The target is a bacterial type II toxin-antitoxin system toxin of the RelE/ParE family.

Target sequence: MRLQVLFEPEARDELRAARDWYEDAQPGLGEDLIVEVETTIERIVRWPELAPRLLVPERSRPVRRAPLRRFPFGLVYVVIEDTLWVLAVAHSRRRPYYWRDCLSP

Starting antibody Fv, numbered sequentially along its heavy (H:) and light (L:) chains: VH: EVQLQQSGPELVKPGASVKMSCKASGYSLSLLLIHWVKQKPGQGLEWIGFILLSIGVSKYNEKFKGKATLTSDKSSSTAYMELSSLTSKDSAVYYCARSTLLEQYLDYWGQGTTLTVSS VL: DVLMTQTPLSLPVSLGDQASISCRSSQSLESSSGSIYLEWYLQKPGQSPKLLIYKASERFSGVPDRFSGSGSGTDFTLKISRVEAEDLGVYYCFQTLHSPLTFGGGTKLEIK

This is the structural model for those sequences.
Amino acid sequence: MRLQVLFEPEARDELRAARDWYEDAQPGLGEDLIVEVETTIERIVRWPELAPRLLVPERSRPVRRAPLRRFPFGLVYVVIEDTLWVLAVAHSRRRPYYWRDCLSP
Amino acid sequence: EVQLQQSGPELVKPGASVKMSCKASGYSLSLLLIHWVKQKPGQGLEWIGFILLSIGVSKYNEKFKGKATLTSDKSSSTAYMELSSLTSKDSAVYYCARSTLLEQYLDYWGQGTTLTVSS
Amino acid sequence: DVLMTQTPLSLPVSLGDQASISCRSSQSLESSSGSIYLEWYLQKPGQSPKLLIYKASERFSGVPDRFSGSGSGTDFTLKISRVEAEDLGVYYCFQTLHSPLTFGGGTKLEIK
């Protein structure tokens, strides 16, 4: 069964900001980030339950974080039916759970 | 130079299926999306869905789930759309267009594939 | 679905006139971070659509500066300061914030 994919608007904004920041720091580095995000999405699609679950209240949907290898970011996601929802592209030093407003009991 | 080359026109009978293609060339991008857009003669544009070319995951307009099936072949940089159970309402020009996942504006468009469903 | 309403449906102009096209969405096209997900496309007769404006106001590469976009929230405008023959065709707005992605109904810019 093929998963559909949806990036929340905030996750798209976060990724664009990170790409632009790294690209400004060094030409090509923003593209390296995007390549790693693509690789990470491929792993999630192949093994959607492999990444560690985040500790969220029992009423919240199962949420997972797939870390990037070379960059201090993770893809925060949930799978609902046939859709992979990327809720955030979270920097490791951001306040935890700032994306919780996207969750629904 | 970025190019999207679509397959040629199709003339088919009602009830058949058709599979059209969109080959991307010129520049390799990560998180490349191929969108499909329908335009009936003399009418506006309607978004069908997109597919992430490298991975084959997609997102559909719910109106087209069951009608359209999007697939991709990473090795040939080609996206495909299959339309099933064709009726005259499916007669249209179908465009592919590209974006990235981040910047979902459609910066390059294919030339369009004309589908005519004739009884 | 986000409804995108364009006005007018047809806009007759003389060459050299200013033209103004409106697009209204049924929901805000601003993300919580303030990014605006509204684009304008031009489809000339017999051609594929071409991108003119993204993020409501940013001209795409190679687009003349007589094209300008403005607006926020749910109300957006495309202006052409001096219409040239090459500007004729059908203009579409498009939103990419809400799924499904939706086009406006189009505005035909034509000579009168």

Every structure here, and every gain, loss or tie in binding, is a computational estimate rather than a measurement.

The first mutant, H:Q104→D + L:S33→H, is predicted to hurt binding badly. In the starting design, H:Q104 in CDR-H3 lies against the target's R12 and hydrogen-bonds to it, while L:S33 in CDR-L1 does the same with D13 (target residues carry no prefix). The mutant cannot be placed reliably on the target, so its contacts are unknown. Aspartate beside arginine sounds attractive, but it is shorter than glutamine and costlier to strip of water, and histidine may not fit where serine does. Either could be responsible, and the starting design remains the current lead.

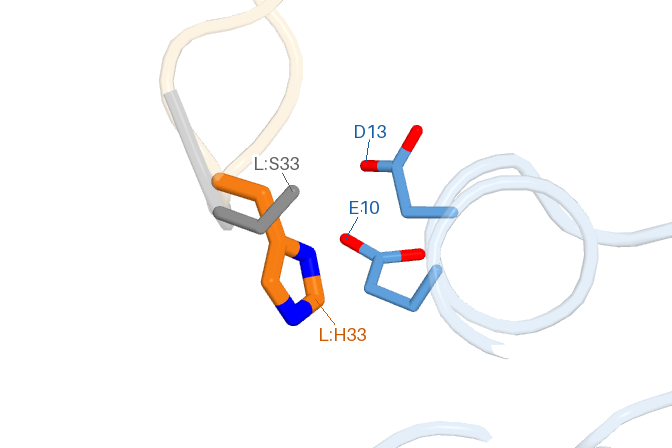
L:S33→H near target E10 and D13, with the old side chain in gray, the new one in orange and target residues in blue. Only one of the repeated predictions is pictured each time, with dashes for its possible hydrogen bonds; the text follows the consensus of the predictions, so the two can differ.

For H:L101→E, the prediction is that binding stays flat. The leucine, in CDR-H3, rests on F7. Glutamate keeps that contact and adds a salt bridge and a backbone hydrogen bond to R12, but H:Q104 and L:T96 lose their hydrogen bonds to the same arginine. R12 seems to trade partners, which would explain why a new salt bridge brings no net gain. The substitution is not kept.

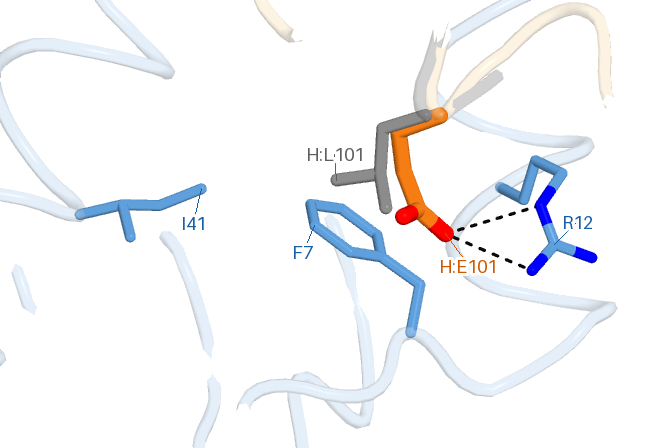
H:L101→E with target F7, R12 and I41.

Set against the current lead, L:S32→E is computed to match it. Serine touches E10 and hydrogen-bonds to it, whereas glutamate gives up those contacts and brings a negative charge close to E10's own. One might expect a penalty. Perhaps the site is exposed enough for water to soften the repulsion, but the contacts alone do not explain the tie. Serine stays.

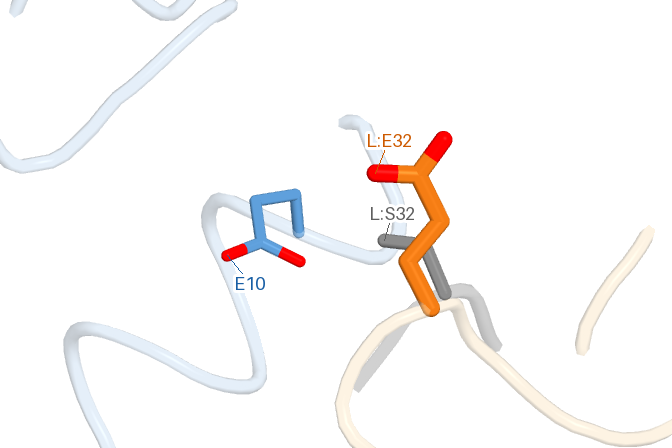
L:S32→E beside target E10.

L:S33→D + L:L97→W is modelled as a large regression from the current lead. Beforehand, L:S33 hydrogen-bonds to D13 and L:L97 in CDR-L3 sits against P9; afterwards there is no trustworthy structure to inspect. Aspartate would face another carboxylate in D13, and tryptophan may crowd the helix around P9. Both mutants that replace L:S33 fare badly, which suggests that the small hydroxyl matters, although each carries a second substitution that could be the cause.

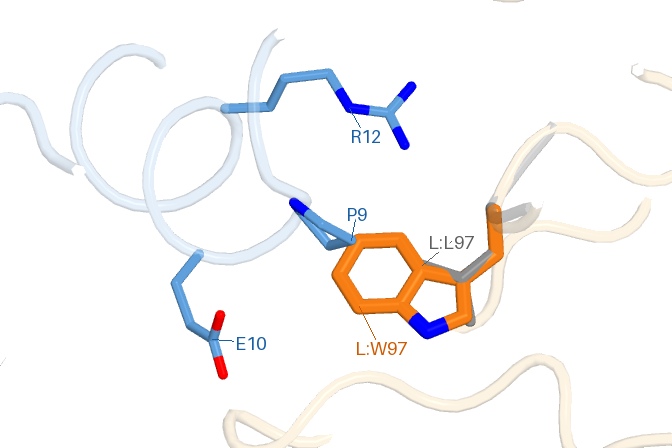
L:L97→W laid onto the earlier design's pose, with target P9, E10 and R12.

If H:Q104→L + L:S32→K is tested, it is expected to come out ahead of the current lead. Leucine gives up glutamine's hydrogen bond to R12 but still lies against that residue, whose long aliphatic stem can suit a nonpolar neighbor. Lysine stays in contact with E10, now with a backbone hydrogen bond, and brings positive charge to an acidic patch, though no salt bridge appears.

Elsewhere, H:I55 reaches V45 and H:L101 gains a backbone hydrogen bond to R12, while the bonds from L:Y37 to R16 and from L:T96 to R12 drop out. Neither substitution is tried alone, so the credit belongs to the pair. Both are carried forward in the new lead.

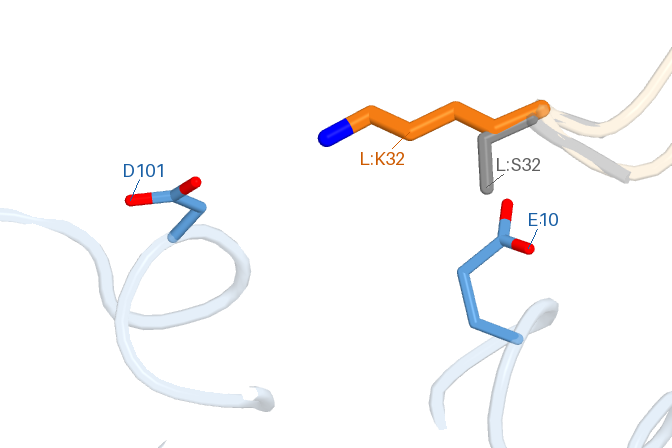
L:S32→K with target E10 and D101.

The binder with H:S30→N + H:I55→V is predicted to underperform the current lead. Both positions face the helical stretch from E31 to V45. In CDR-H1, asparagine keeps serine's contacts with I34 and V35 but loses E38. In CDR-H2, valine still touches E42 and V45 but, being a carbon shorter than isoleucine, misses I41. H:V57 also loses the target's L3. Thinner packing is a plausible cause, apparently not offset by new contacts from H:S54 to E38 and from L:Y37 to the backbone of P9. The pair is dropped.

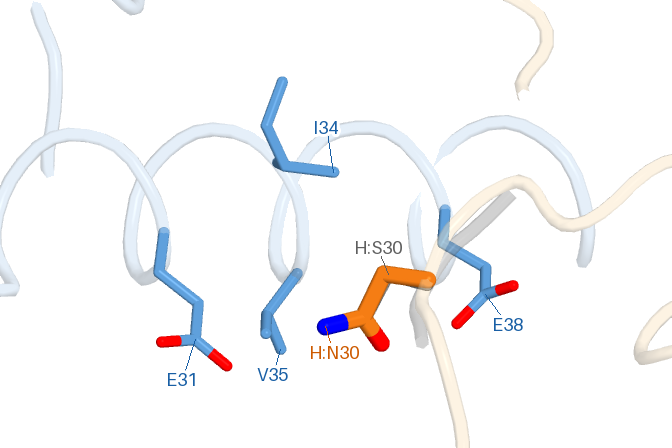
H:S30→N with target E31, I34, V35 and E38.

Evaluated next, H:S30→N + H:I55→Y hurts predicted binding severely. The lead's H:I55 nestles against I41, E42 and V45, but this mutant settles into no dependable arrangement. Because the asparagine is shared with the previous mutant, the steeper fall points to tyrosine, whose rigid ring may be too large to lie against this helix. The current lead is unchanged.

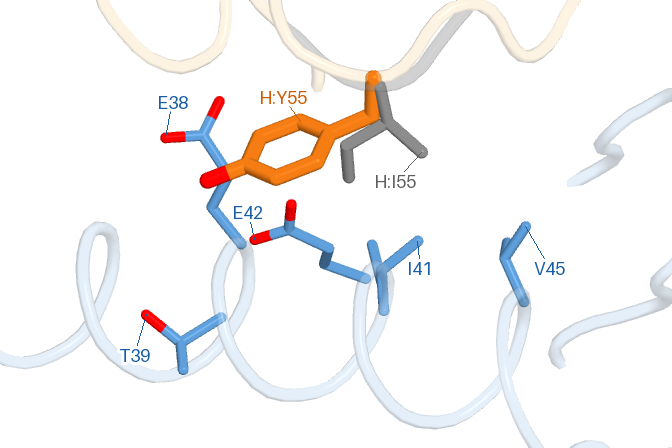
H:I55→Y laid onto the earlier design's pose, with target E38, T39, I41, E42 and V45.

The call for H:L102→Y is that predicted binding goes up. This CDR-H3 leucine touches L15, R19 and I34, bridging two helical stretches, and makes a backbone hydrogen bond to R16. Tyrosine keeps all of that and also lies against R12 and R16. An aromatic ring offers a broad face to arginine side chains while still covering nonpolar ones, which probably suits this mixed surface. Nearby, H:L31 gains V37, H:K59 gains Q4 and H:S30 hydrogen-bonds to E31, although some packing against the target's E38, V45 and L3 is lost. This substitution stands alone, so it earns the credit, and the mutant becomes the current lead.

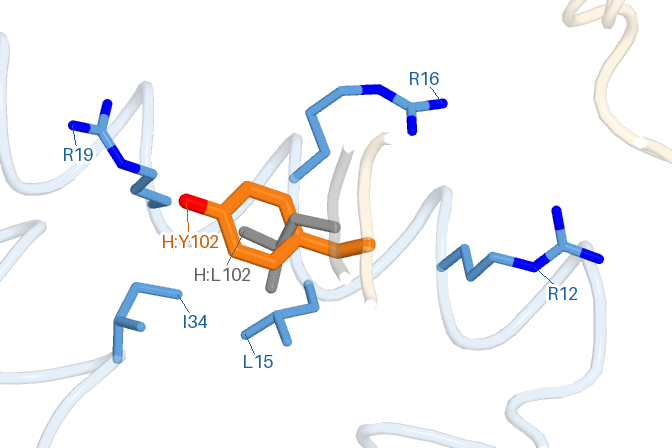
H:L102→Y among target R12, L15, R16, R19 and I34.

Compared with that lead, H:S30→T + L:S35→N is computed to stand about equal. Threonine loses serine's hydrogen bonds to E31 but adds E38 to its contacts with I34 and V35. Asparagine preserves the hydrogen bond from L:S35 to D13 and also rests against that residue. H:G56 gains a backbone hydrogen bond to R2, while L:Y37 loses its bond to the backbone of P9. The gains and losses appear to cancel, and neither substitution is kept.

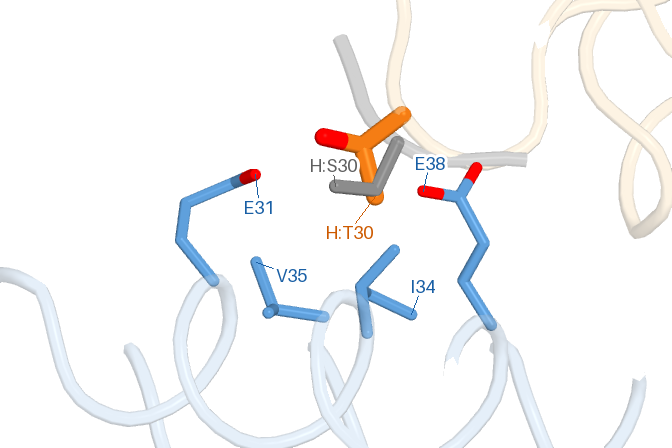
H:S30→T with target E31, I34, V35 and E38.

H:E103→D + L:S99→A is modelled as no real change from the current lead. The shorter acid in CDR-H3 still lies against R16 and forms the salt bridge, although H:Y102 loses its packing against that arginine. L:S99 in CDR-L3 has no lasting contact with the target, and alanine only grazes the target's L6. With the charge pair intact and little added, a tie is reasonable. The lead stays as it is.

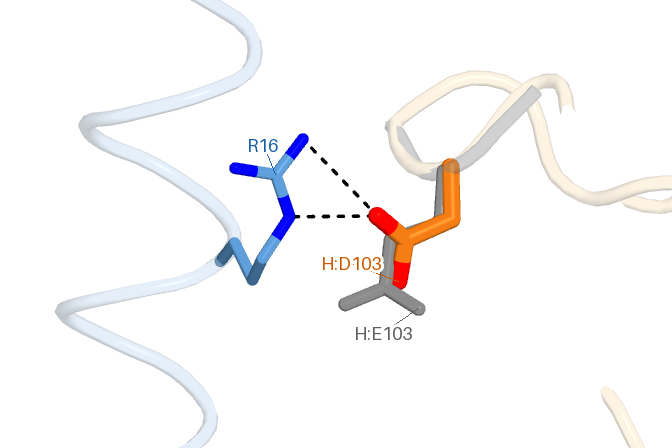
H:E103→D beside target R16.

Tested alone, H:S30→T is expected to come out level with the current lead. This time threonine's hydroxyl keeps a hydrogen bond to E31, though the backbone bond goes, and the residue again touches I34, V35 and E38. Elsewhere, the salt bridge between H:E103 and R16 is lost. The position seems to accept either small hydroxyl side chain, with no clear reward for the extra methyl group, so serine is retained.

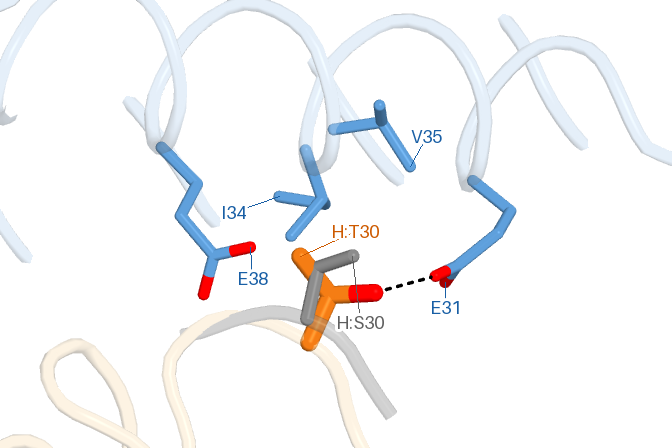
H:S30→T facing target E31, I34, V35 and E38.

The binder with only H:E103→D is predicted to match the current lead. Aspartate reproduces both glutamate's packing and its salt bridge with R16, and nothing else shifts. Arginine is long and flexible, so it can presumably meet a carboxylate at either reach. Glutamate remains in place.

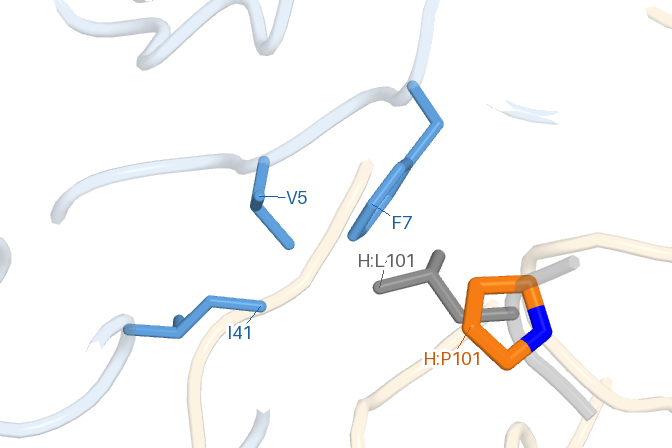
H:E103→D with target R16.

When H:S54→Y + H:L101→P is evaluated, computed binding suffers greatly. H:S54 in CDR-H2 hydrogen-bonds to E38, whereas the much larger tyrosine merely brushes it. Proline keeps leucine's contact with F7, but it removes a backbone NH and restricts the shapes CDR-H3 can adopt. The losses spread: H:S30 no longer bonds to E31 or touches I34, and L:Y37 loses its bond to R16. This suggests that the binder sits less well across both helical stretches, though either substitution could be to blame. Both are discarded.

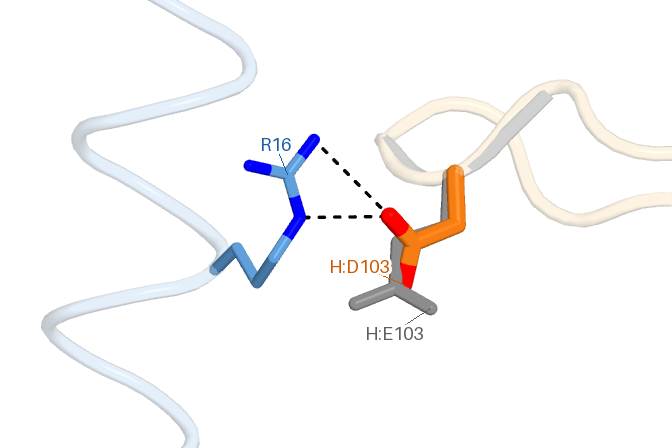
H:L101→P with target V5, F7 and I41.

For H:K59→R, the computed call is flat binding. The CDR-H2 lysine lies along Q4 on a target strand, while arginine makes only glancing contact with Q4, V5 and T83. H:V57 picks up the target's L3, and R16 exchanges a hydrogen bond from L:Y37 for one from L:S35. Neither long, basic side chain forms a salt bridge here, which may be why the swap matters little. It is not carried forward.

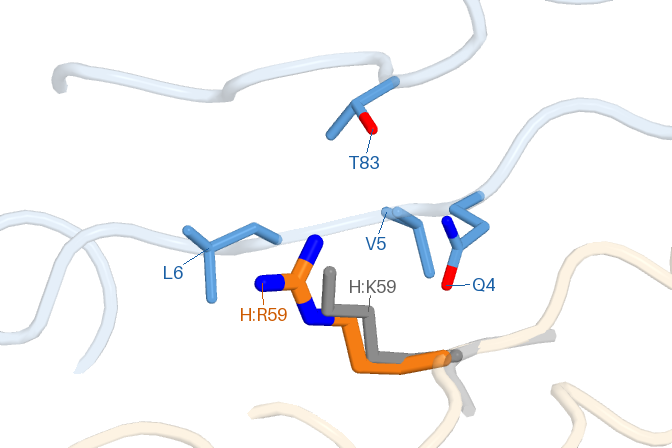
H:K59→R with target Q4, V5, L6 and T83.

Against the current lead, H:S58→A + L:P100→N is predicted to tie. H:S58 hydrogen-bonds to V5 from backbone to backbone, and alanine does the same, as one would expect for a bond that uses no side-chain atoms. Neither proline nor asparagine at L:100 makes lasting contact with the target. A salt bridge from H:E103 to R19 and a hydrogen bond from L:S35 to R16 appear, but bring no evident benefit, and the lead is retained.

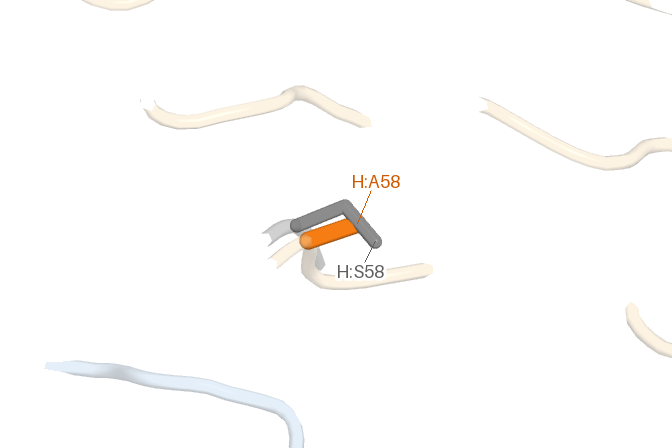
H:S58→A, with no target residue close enough to be drawn.

H:L29→G is modelled as essentially unchanged from the current lead. Leucine and glycine alike only skim E31. The neighboring H:S30 loses a hydrogen bond to E31 and gains contact with E38. Removing a whole side chain could loosen CDR-H1, but this one seems to offer the target very little directly. The substitution is not adopted.

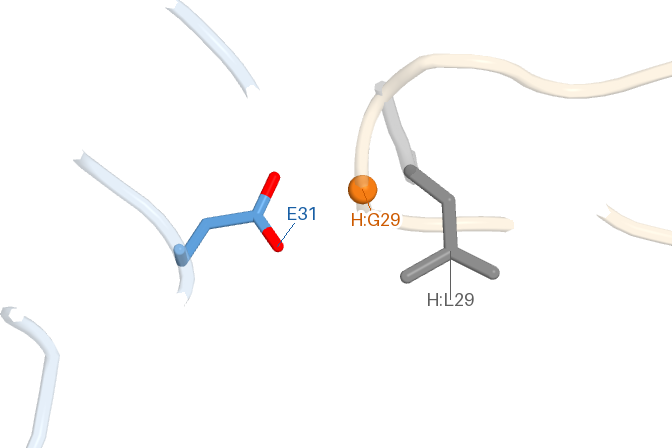
H:L29→G beside target E31.

The best design overall is therefore the starting Fv with H:L102→Y + H:Q104→L + L:S32→K, and it is predicted to bind far better than the start, with a confidently modelled interface.

Final sequence: VH: EVQLQQSGPELVKPGASVKMSCKASGYSLSLLLIHWVKQKPGQGLEWIGFILLSIGVSKYNEKFKGKATLTSDKSSSTAYMELSSLTSKDSAVYYCARSTLYELYLDYWGQGTTLTVSS VL: DVLMTQTPLSLPVSLGDQASISCRSSQSLESKSGSIYLEWYLQKPGQSPKLLIYKASERFSGVPDRFSGSGSGTDFTLKISRVEAEDLGVYYCFQTLHSPLTFGGGTKLEIK

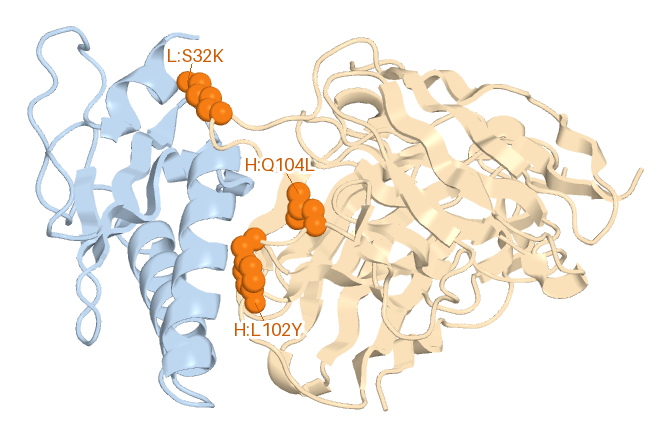
The whole final complex, with the target in pale blue, the binder in pale orange and the side chains that differ from the start as orange spheres.

The predictions favor a binder whose CDR-H3 covers the arginine-rich surface around R12, R16 and R19 with packing as well as charge. The clearest preference is for tyrosine over leucine at H:102, where the ring meets those arginines together with L15 and I34. Either acid serves at H:103 opposite R16, and leucine or glutamate at H:101 can cover F7. Leucine at H:104 against R12 and lysine at L:32 beside E10 are favored as a pair.

Around that center, the best model keeps hydroxyl donors at L:31, L:33, L:35 and L:37 directed at D13. Along the helix from E31 to V45, it uses small hydroxyl side chains at H:30 and H:54 and aliphatic ones at H:31, H:55 and H:57. The backbone of H:58 pairs with the strand at V5, and H:K65 forms a salt bridge with D82.

The predictions argue against tyrosine at H:55. With less certainty, because these changes come only in pairs, they also disfavor histidine or aspartate at L:33, aspartate at H:104, large rings at H:54 or L:97, proline at H:101, and asparagine at H:30 combined with valine at H:55. An added salt bridge is not enough by itself: the models favor broader packing over the arginines while the surrounding small hydrogen-bonding residues stay in place.